The target is a putative acetyltransferase from Phycicoccus, and the sequence used may be a single domain of it. The binder is a 75-residue miniprotein. Structures and binding outcomes alike are computed from modeled complexes of the two chains; none is measured.

Target sequence: MSAVTVREVTSADIDALVEFDATLFADDAWPATTWWAELAERPRREYLVLEQDGALLAYGGVDHGGESADIMTVAVVREAQGRGHGAAMLDALEEAAGRRGATGALLEVRADNAPALALYERAGWRQLHVRRRYYQPGDVDALILGKTLLTGPAERGTTEAFGNNAGGGEGE

Starting binder sequence: MKKKVKLKKKYSKKEIEEIKKEVEEIIEELKKELGEDVLPLYEDEDAMGFGYESEDTLIVFIIDKDNNIIEYALI

Modelled complex:
């Protein structure tokens, strides 16, 4: 069993991303023109893939253009859902934002997306605002969530504990 | 989750004409090098355009329905 790896999105991924987006996001999905435009804005816009054995598990992106980073998307391929890949993708995006010096991050999520809301809550994100009737059709509110980012080594995967963990490593 | 991506209008009318000329020249050169069918035109309800990337080259040209340039990159 190969390790899950993180890599940058390239234009070779666009056709697959368009297809995955269409199945995951319906009316909110990005077409190829949007994906090309996002990749043209690199390195300010940064898009990442989680991959294992050549299979794409999850993808996401972040905008580094402000004092706070803006999470642009977080998605888990349908067949890969329920295995912690959403949390791993979100962690990779937060780490990327922190490497660029962001002290906070923001995201917007449909108010009716209970699985995503649960993911973000478990990852320490909290609600700041509501943008009413933001998503169409259906006039669905957007919840604006934020998180304070902690300074840490970019390539570690471990969290230093305030108290003891066995062995002095990461929590959990 | 998906953030809505919004159009940024960055270019003067003169710049738009110059960019379109440059893009046309690049498209013609790529067709000569790679063949007529290797450069797909992307089109959706709000926009249309062209993208190409190789190891050291990125070309993106996307316009909206009003012929405003949504994105232009040439590296």
């Amino acid at each position: 069993m190969s390790a899950v790896t993180v890599r940058e999105v390239t234009s070779a991924d666009i056709d697959a991303l368009v297809e995955f987006d269409a199945t995951l996001f319906a009316d909110d999905a990005w077409p190829a023109t949007t994906w090309w435009a996002e990749l043209a804005e690199r390195p300010r816009r940064e898009y990442l893939v989680l991959e294992q054995d050549g299979a794409l598990l999850a993808y996401g992106g972040v905008d580094h253009g402000g004092e706070s980073a803006d999470i642009m998307t977080v998605a888990v391929v349908r067949e890969a859902q329920g295995r912690g890949h959403g949390a791993a993708m979100l962690d990779a995006l937060e780490e990327a934002a922190g490497r660029r010096g962001a002290t906070g991050a923001l995201l917007e999520v449909r108010a009716d997306n209970a699985p995503a809301l649960a993911l973000y809550e478990r990852a320490g994100w909290r609600q700041l605002h509501v943008r009413r009737r933001y998503y169409q059709p259906g006039d669905v509110d957007a919840l604006i969530l934020g998180k304070t980012l902690l300074t840490g080594p970019a390539e570690r995967g471990t969290t230093e504990a305030f108290g003891n963990n066995a062995g002095g490593g990461e929590g959990e | 989750m998906k953030k809505k991506v919004k159009l940024k209008k960055k270019y003067s009318k003169k710049e738009i004409e110059e960019i379109k000329k440059e893009v046309e020249e690049i498209i013609e050169e790529l067709k000569k090098e790679l063949g007529e069918d290797v450069l797909p035109l992307y089109e959706d309800e709000d926009a249309m355009g062209f993208g190409y990337e190789s190891e050291d080259t990125l070309i993106v040209f996307i316009i909206d329905k009003d012929n405003n340039i949504i994105e232009y990159a040439l590296i």

The starting design meets the target along two stretches. Its N-terminal loop runs beside a target strand: the backbones of binder Met1 and Lys3 hydrogen-bond to those of target Val74 and Met72, while binder Lys2 forms a salt bridge with target Asp21. Its four strands lie over target helices, where binder Tyr42, Val60 and Glu53 surround target Trp36. Each trial below applies its mutations together to the parent sequence, the best design so far.

Trial 1 combines Y42R, Y52M and V60A. On the parent's first strand, Tyr42 contacts target Ala32 and Trp36 and hydrogen-bonds to Trp36. Val60, on strand 3, rests against target Trp36 and Ala40, while Tyr52 only grazes Trp36. The triple mutation is predicted to be highly unfavorable for binding, and the parent stays. The model finds no reliable placement for the variant. A likely contributor is the loss of an aromatic ring beside target Trp36, though the three changes are not separated.

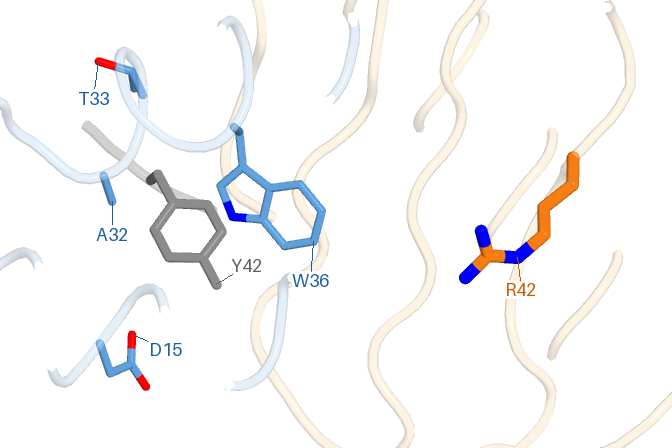
Y42R, with the old side chain in gray, the new one in orange and target residues Asp15, Ala32, Thr33 and Trp36 in blue, the variant laid onto the earlier pose. Throughout, dashed lines are the polar contacts of just the one model drawn; some don't hold up in repeat predictions, and the text doesn't count them.

Trial 2 tests K2L, K3Y and A47G. In the parent, Lys2 pairs with target Asp21, hydrogen-bonds to Thr73 and lies against Phe25, Asp28 and Trp30. Lys3 forms a salt bridge with target Asp70, and Ala47 touches target Thr33. As a variant of the running best, this combination is predicted to be a much weaker binder of the target, so the parent is kept. No dependable pose emerges. Leucine cannot replace the positive charge facing target Asp21, which probably contributes.

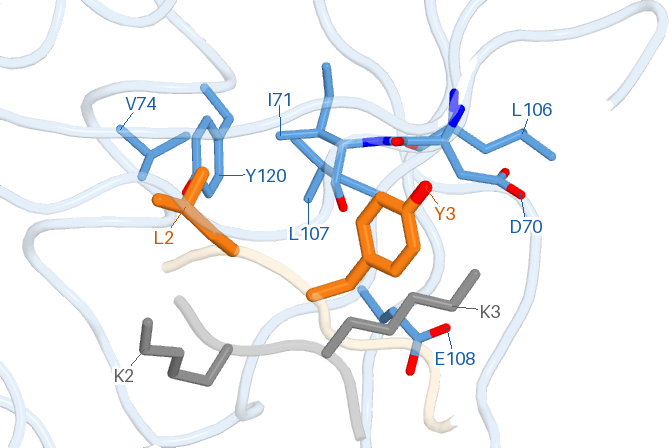
K2L and K3Y, laid onto the earlier pose, with target residues Asp70, Ile71, Val74, Leu106, Leu107, Glu108 and Tyr120.

Trial 3 brings together K10H, Y42L and M48W. Lys10, in the N-terminal loop, forms a salt bridge with target Glu41; Tyr42 has the Trp36 contacts described above; Met48 makes only slight contact with target Thr33. In the variant, recognition of the target is predicted to be far poorer than in the running best, and the parent is unchanged. Again the binder has no trustworthy position. Leucine at 42 offers neither an aromatic ring nor a side-chain hydrogen bond to target Trp36, a plausible part of the loss.

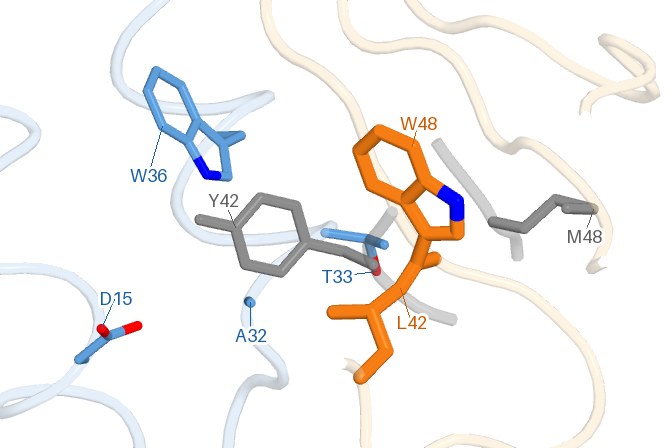
Y42L and M48W, laid onto the earlier pose, with target residues Asp15, Ala32, Thr33 and Trp36.

Trial 4 introduces G49P, G51Q and L58Y, all on the binder's central strands. In the parent these positions make only marginal contact: Gly49 with target Thr33, Gly51 with Trp36, and Leu58 with Trp36, Leu39, Ala40 and Arg42. Adding the three mutations should, by prediction, make binding much weaker; they are not carried forward. The variant yields no reliable pose, and the slight original contacts do not explain so large a drop.

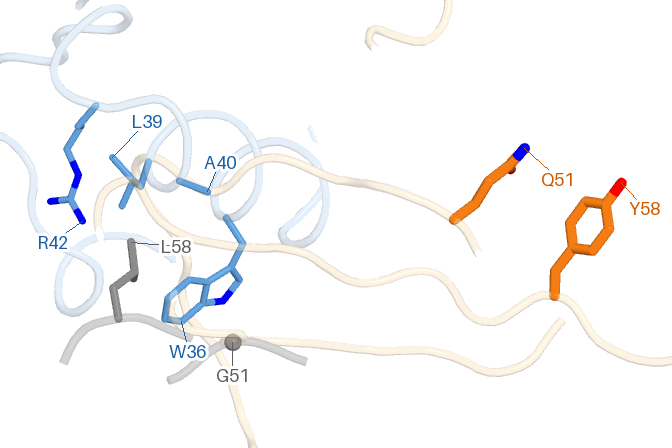
G51Q and L58Y, laid onto the earlier pose, with target residues Trp36, Leu39, Ala40 and Arg42.

Trial 5 joins K2R, K4H and V60L. Lys2 holds target Asp21 and Thr73, the Lys4 side chain hydrogen-bonds to the backbone of target Tyr134, and Val60 sits against target Trp36 and Ala40. Introducing these changes into the binder sharply decreases its predicted affinity for the target, and the parent remains. No confident placement is available to show new contacts. Because arginine keeps the positive charge at position 2, the cause more likely involves K4H or V60L, which this trial cannot separate.

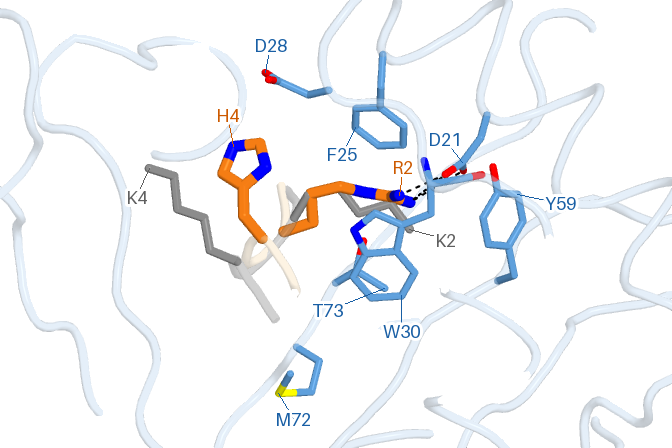
K2R and K4H, with target residues Asp21, Phe25, Asp28, Trp30, Tyr59, Met72 and Thr73.

Trial 6 pairs K2Y with L58I and E71V. Lys2 again begins with its salt bridge to target Asp21. Leu58 is at the edge of the helical contact, and Glu71, on strand 4, touches target Ala37 and Ala40 but lies near the like-charged Glu41. Probably, the three mutations leave the binder binding the target far less tightly, so the parent stands. The variant has no well-defined pose. Tyrosine is uncharged at position 2, and losing the attraction to target Asp21 may again matter.

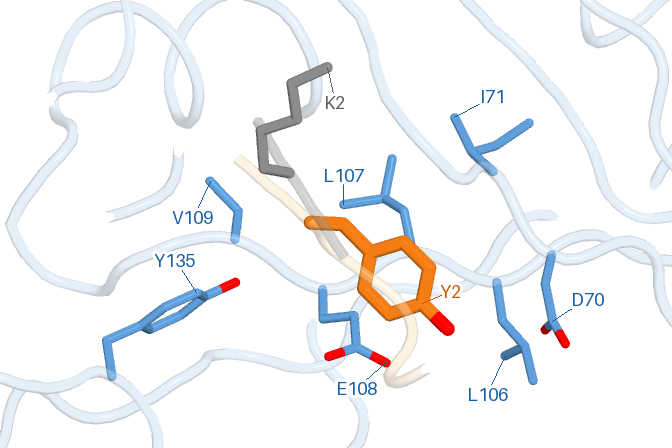
K2Y, laid onto the earlier pose, with target residues Asp70, Ile71, Leu106, Leu107, Glu108, Val109 and Tyr135.

Trial 7 contains K2R, L41I and I69A. Lys2 has the contacts already described, whereas Leu41 and Ile69 have no steady contact with the target. The combination is predicted to be favorable for binding, a plain improvement, and all three mutations enter the parent sequence. Arg2 keeps the salt bridge with target Asp21 and the hydrogen bond to Thr73, and its side chain also hydrogen-bonds to the backbone of target Asp28. That added polar contact may help, but the share owed to L41I and I69A is unknown.

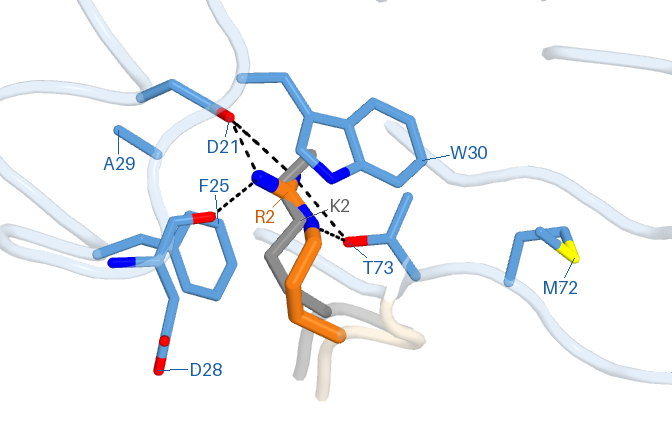
K2R, with target residues Asp21, Phe25, Asp28, Ala29, Trp30, Met72 and Thr73.

Trial 8 adds K13E, I16L and E71F. Lys13 and Ile16 lie on the binder's helix without steady target contact; Glu71 touches target Ala37 and Ala40 and sits close to the like charge of Glu41. As a variant of the running best, the new sequence is predicted to be a stronger binder of the target, again by a plain margin, and all three mutations are carried forward. Phe71 makes no steady contact, while neighboring Ile70 now covers target Ala37, Ala40 and Glu41. Relief from the repulsion at Glu41 is one possible reason.

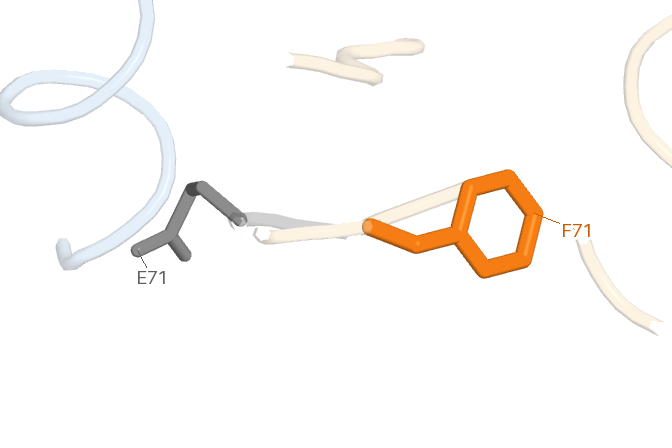
E71F, with the old binder laid onto the new pose and no target residue close enough to be drawn.

Trial 9 applies R2K, A47L and I70F to this updated parent. Arg2 bridges to target Asp21, Ala47 meets target Thr33, and Ile70 covers target Ala37, Ala40 and Glu41. In the variant, recognition of the target is predicted to be far poorer than in the running best; the parent is retained. All three new residues keep the main contacts of the old ones, but binder Asp44 loses target Pro31 and Thr33, and Ile62 loses Trp36. The larger side chains at 47 and 70 may disturb these neighbors.

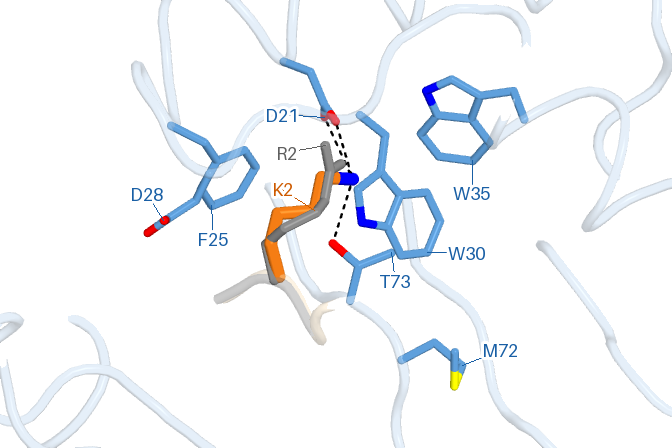
R2K, with target residues Asp21, Phe25, Asp28, Trp30, Trp35, Met72 and Thr73.

Trial 10 makes R2K again, now with K3A and I62R. Lys3 contacts target Met72 through both backbone and side chain, and Ile62, on strand 3, lies against target Thr33 and Trp36. Adding these mutations should, by prediction, make binding much weaker, and none is kept. The model gives no reliable pose. Lysine preserves the charge at position 2, so a more likely problem is the charged arginine placed at 62, beside target Trp36.

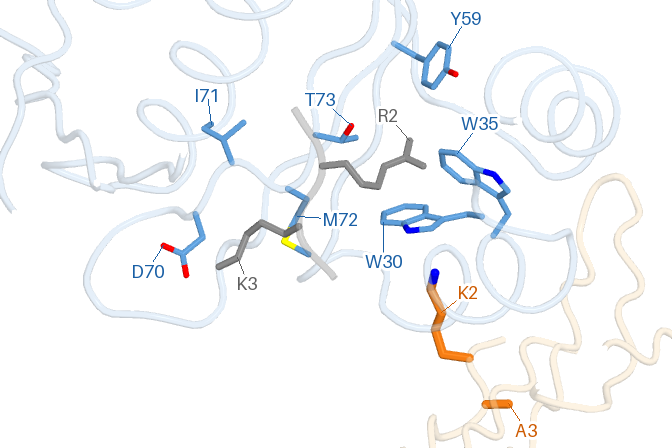
R2K and K3A, laid onto the earlier pose, with target residues Trp30, Trp35, Tyr59, Asp70, Ile71, Met72 and Thr73.

Trial 11 comprises R2V, L7F and M48Y. Arg2 supplies the salt bridge to target Asp21, while Leu7 and Met48 have only fleeting contact with target Ala37 and Thr33, respectively. Introducing the three changes into the binder greatly decreases its predicted affinity for the target, leaving the parent as it was. The complex lacks a settled pose. Valine is short and uncharged, so the lost attraction to target Asp21 is a reasonable suspect.

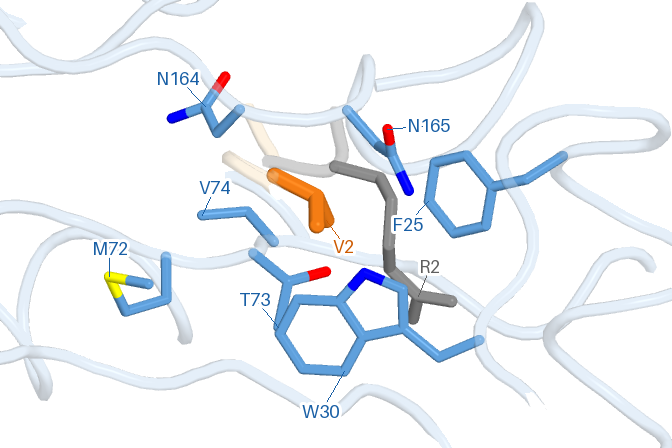
R2V, with target residues Phe25, Trp30, Met72, Thr73, Val74, Asn164 and Asn165.

Trial 12 includes R2M, E53P and L58I. Besides Arg2, it alters Glu53 on strand 2, which hydrogen-bonds to both side chain and backbone of target Ser11 and forms a salt bridge with target Arg42; Leu58 contributes little. Probably, these mutations leave the binder binding the target much less tightly, and the parent is preserved. No clear arrangement of the variant is found. Two charged partners, for target Asp21 and Arg42, disappear together, which may account for some of the loss.

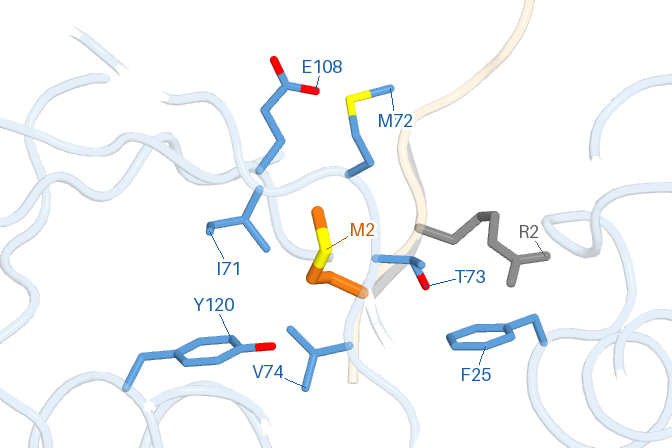
R2M, with target residues Phe25, Ile71, Met72, Thr73, Val74, Glu108 and Tyr120.

Trial 13 changes three loop residues: R2I, K3Y and V5P. Arg2 bridges to target Asp21, Lys3 lines up with target Met72, and Val5 touches target Trp30. The combination is predicted to be strongly unfavorable for binding, and the parent does not change. Ile2 reaches only target Phe25 and Asp28. Tyr3 and Pro5 gain contacts, including with target Trp30, but Met1 loses its backbone hydrogen bonds to Thr73 and Val74. Losing the charge at position 2 probably outweighs the added contact.

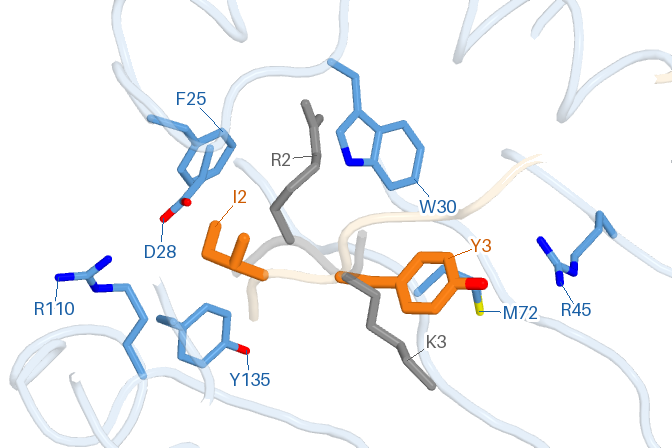
R2I and K3Y, with target residues Phe25, Asp28, Trp30, Arg45, Met72, Arg110 and Tyr135.

Trial 14 joins K10Y, D44T and I70K. Lys10 now makes only slight contact with target Glu41; Asp44, on strand 1, touches target Pro31 and hydrogen-bonds to Thr33; Ile70 covers target Ala37, Ala40 and Glu41. As a variant of the running best, this one is predicted to be a weaker binder of the target, by a plain margin, and the parent holds. Lys70 gains a salt bridge with target Glu41 but loses Ala40, while Thr44 loses the hydrogen bond to Thr33. The new charge pair apparently does not repay the losses elsewhere.

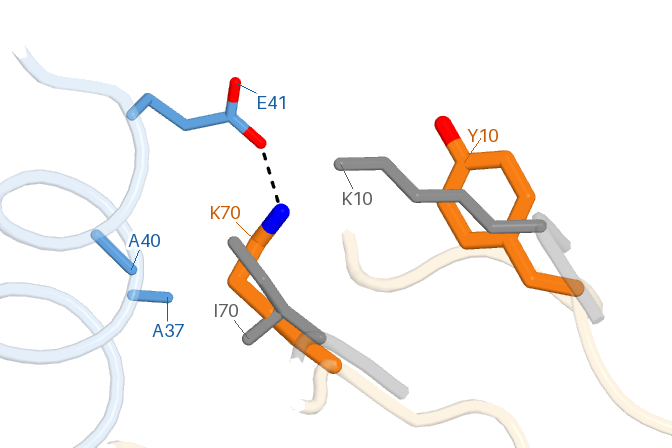
K10Y and I70K, with target residues Ala37, Ala40 and Glu41.

Trial 15 tests Y42H, D44N and E53A. Tyr42 engages target Ala32 and Trp36, Asp44 engages Pro31 and Thr33, and Glu53 engages Ser11, Trp36 and Arg42. In the variant, recognition of the target is predicted to be far poorer than in the running best, so the parent stays. His42 and Asn44 retain the contacts of the residues they replace. Ala53 keeps only target Trp36, losing the hydrogen bonds to Ser11 and the salt bridge to Arg42, which makes E53A the likeliest source of the damage.

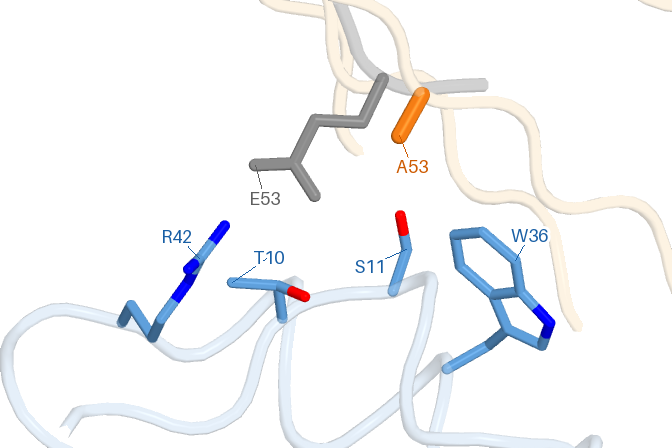
E53A, with target residues Thr10, Ser11, Trp36 and Arg42.

The best design overall is therefore the parent produced by trial 8, carrying K2R, K13E, I16L, L41I, I69A and E71F. It is predicted to bind far better than the starting design, with a confidently modeled interface.

Final binder sequence: MRKKVKLKKKYSEKELEEIKKEVEEIIEELKKELGEDVLPIYEDEDAMGFGYESEDTLIVFIIDKDNNAIFYALI

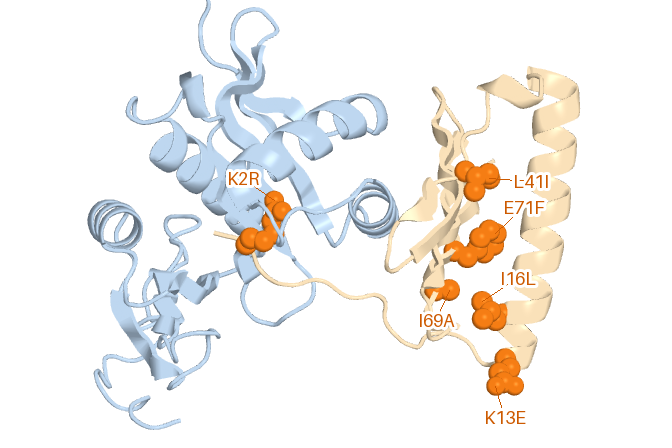
The whole final complex, with the target in pale blue, the binder in pale orange and the side chains that differ from the start as orange spheres.

For this target, the predictions favor a binder loop that pairs with the strand around target Met72 to Val74 and places a long, positively charged side chain at position 2, facing Asp21. Arginine and lysine both make that salt bridge; which is better remains unsettled, because neither is tested alone. Every uncharged replacement there belongs to a much weaker combination.

Over the target helices, the favored pattern is an aromatic Tyr42 beside Trp36, Asp44 near Thr33, and Glu53 reaching Ser11 and Arg42. Small or medium nonpolar residues suit the surrounding positions: Ala47, Val60, Ile62 and Ile70. Changes in size or charge at these sites accompany losses, though always alongside other mutations. Near target Glu41, the predictions favor avoiding a negative charge at position 71; phenylalanine is accepted there, while the valine result is confounded by its companions. A new salt bridge or a few extra contacts are poor compensation if established contacts elsewhere are lost.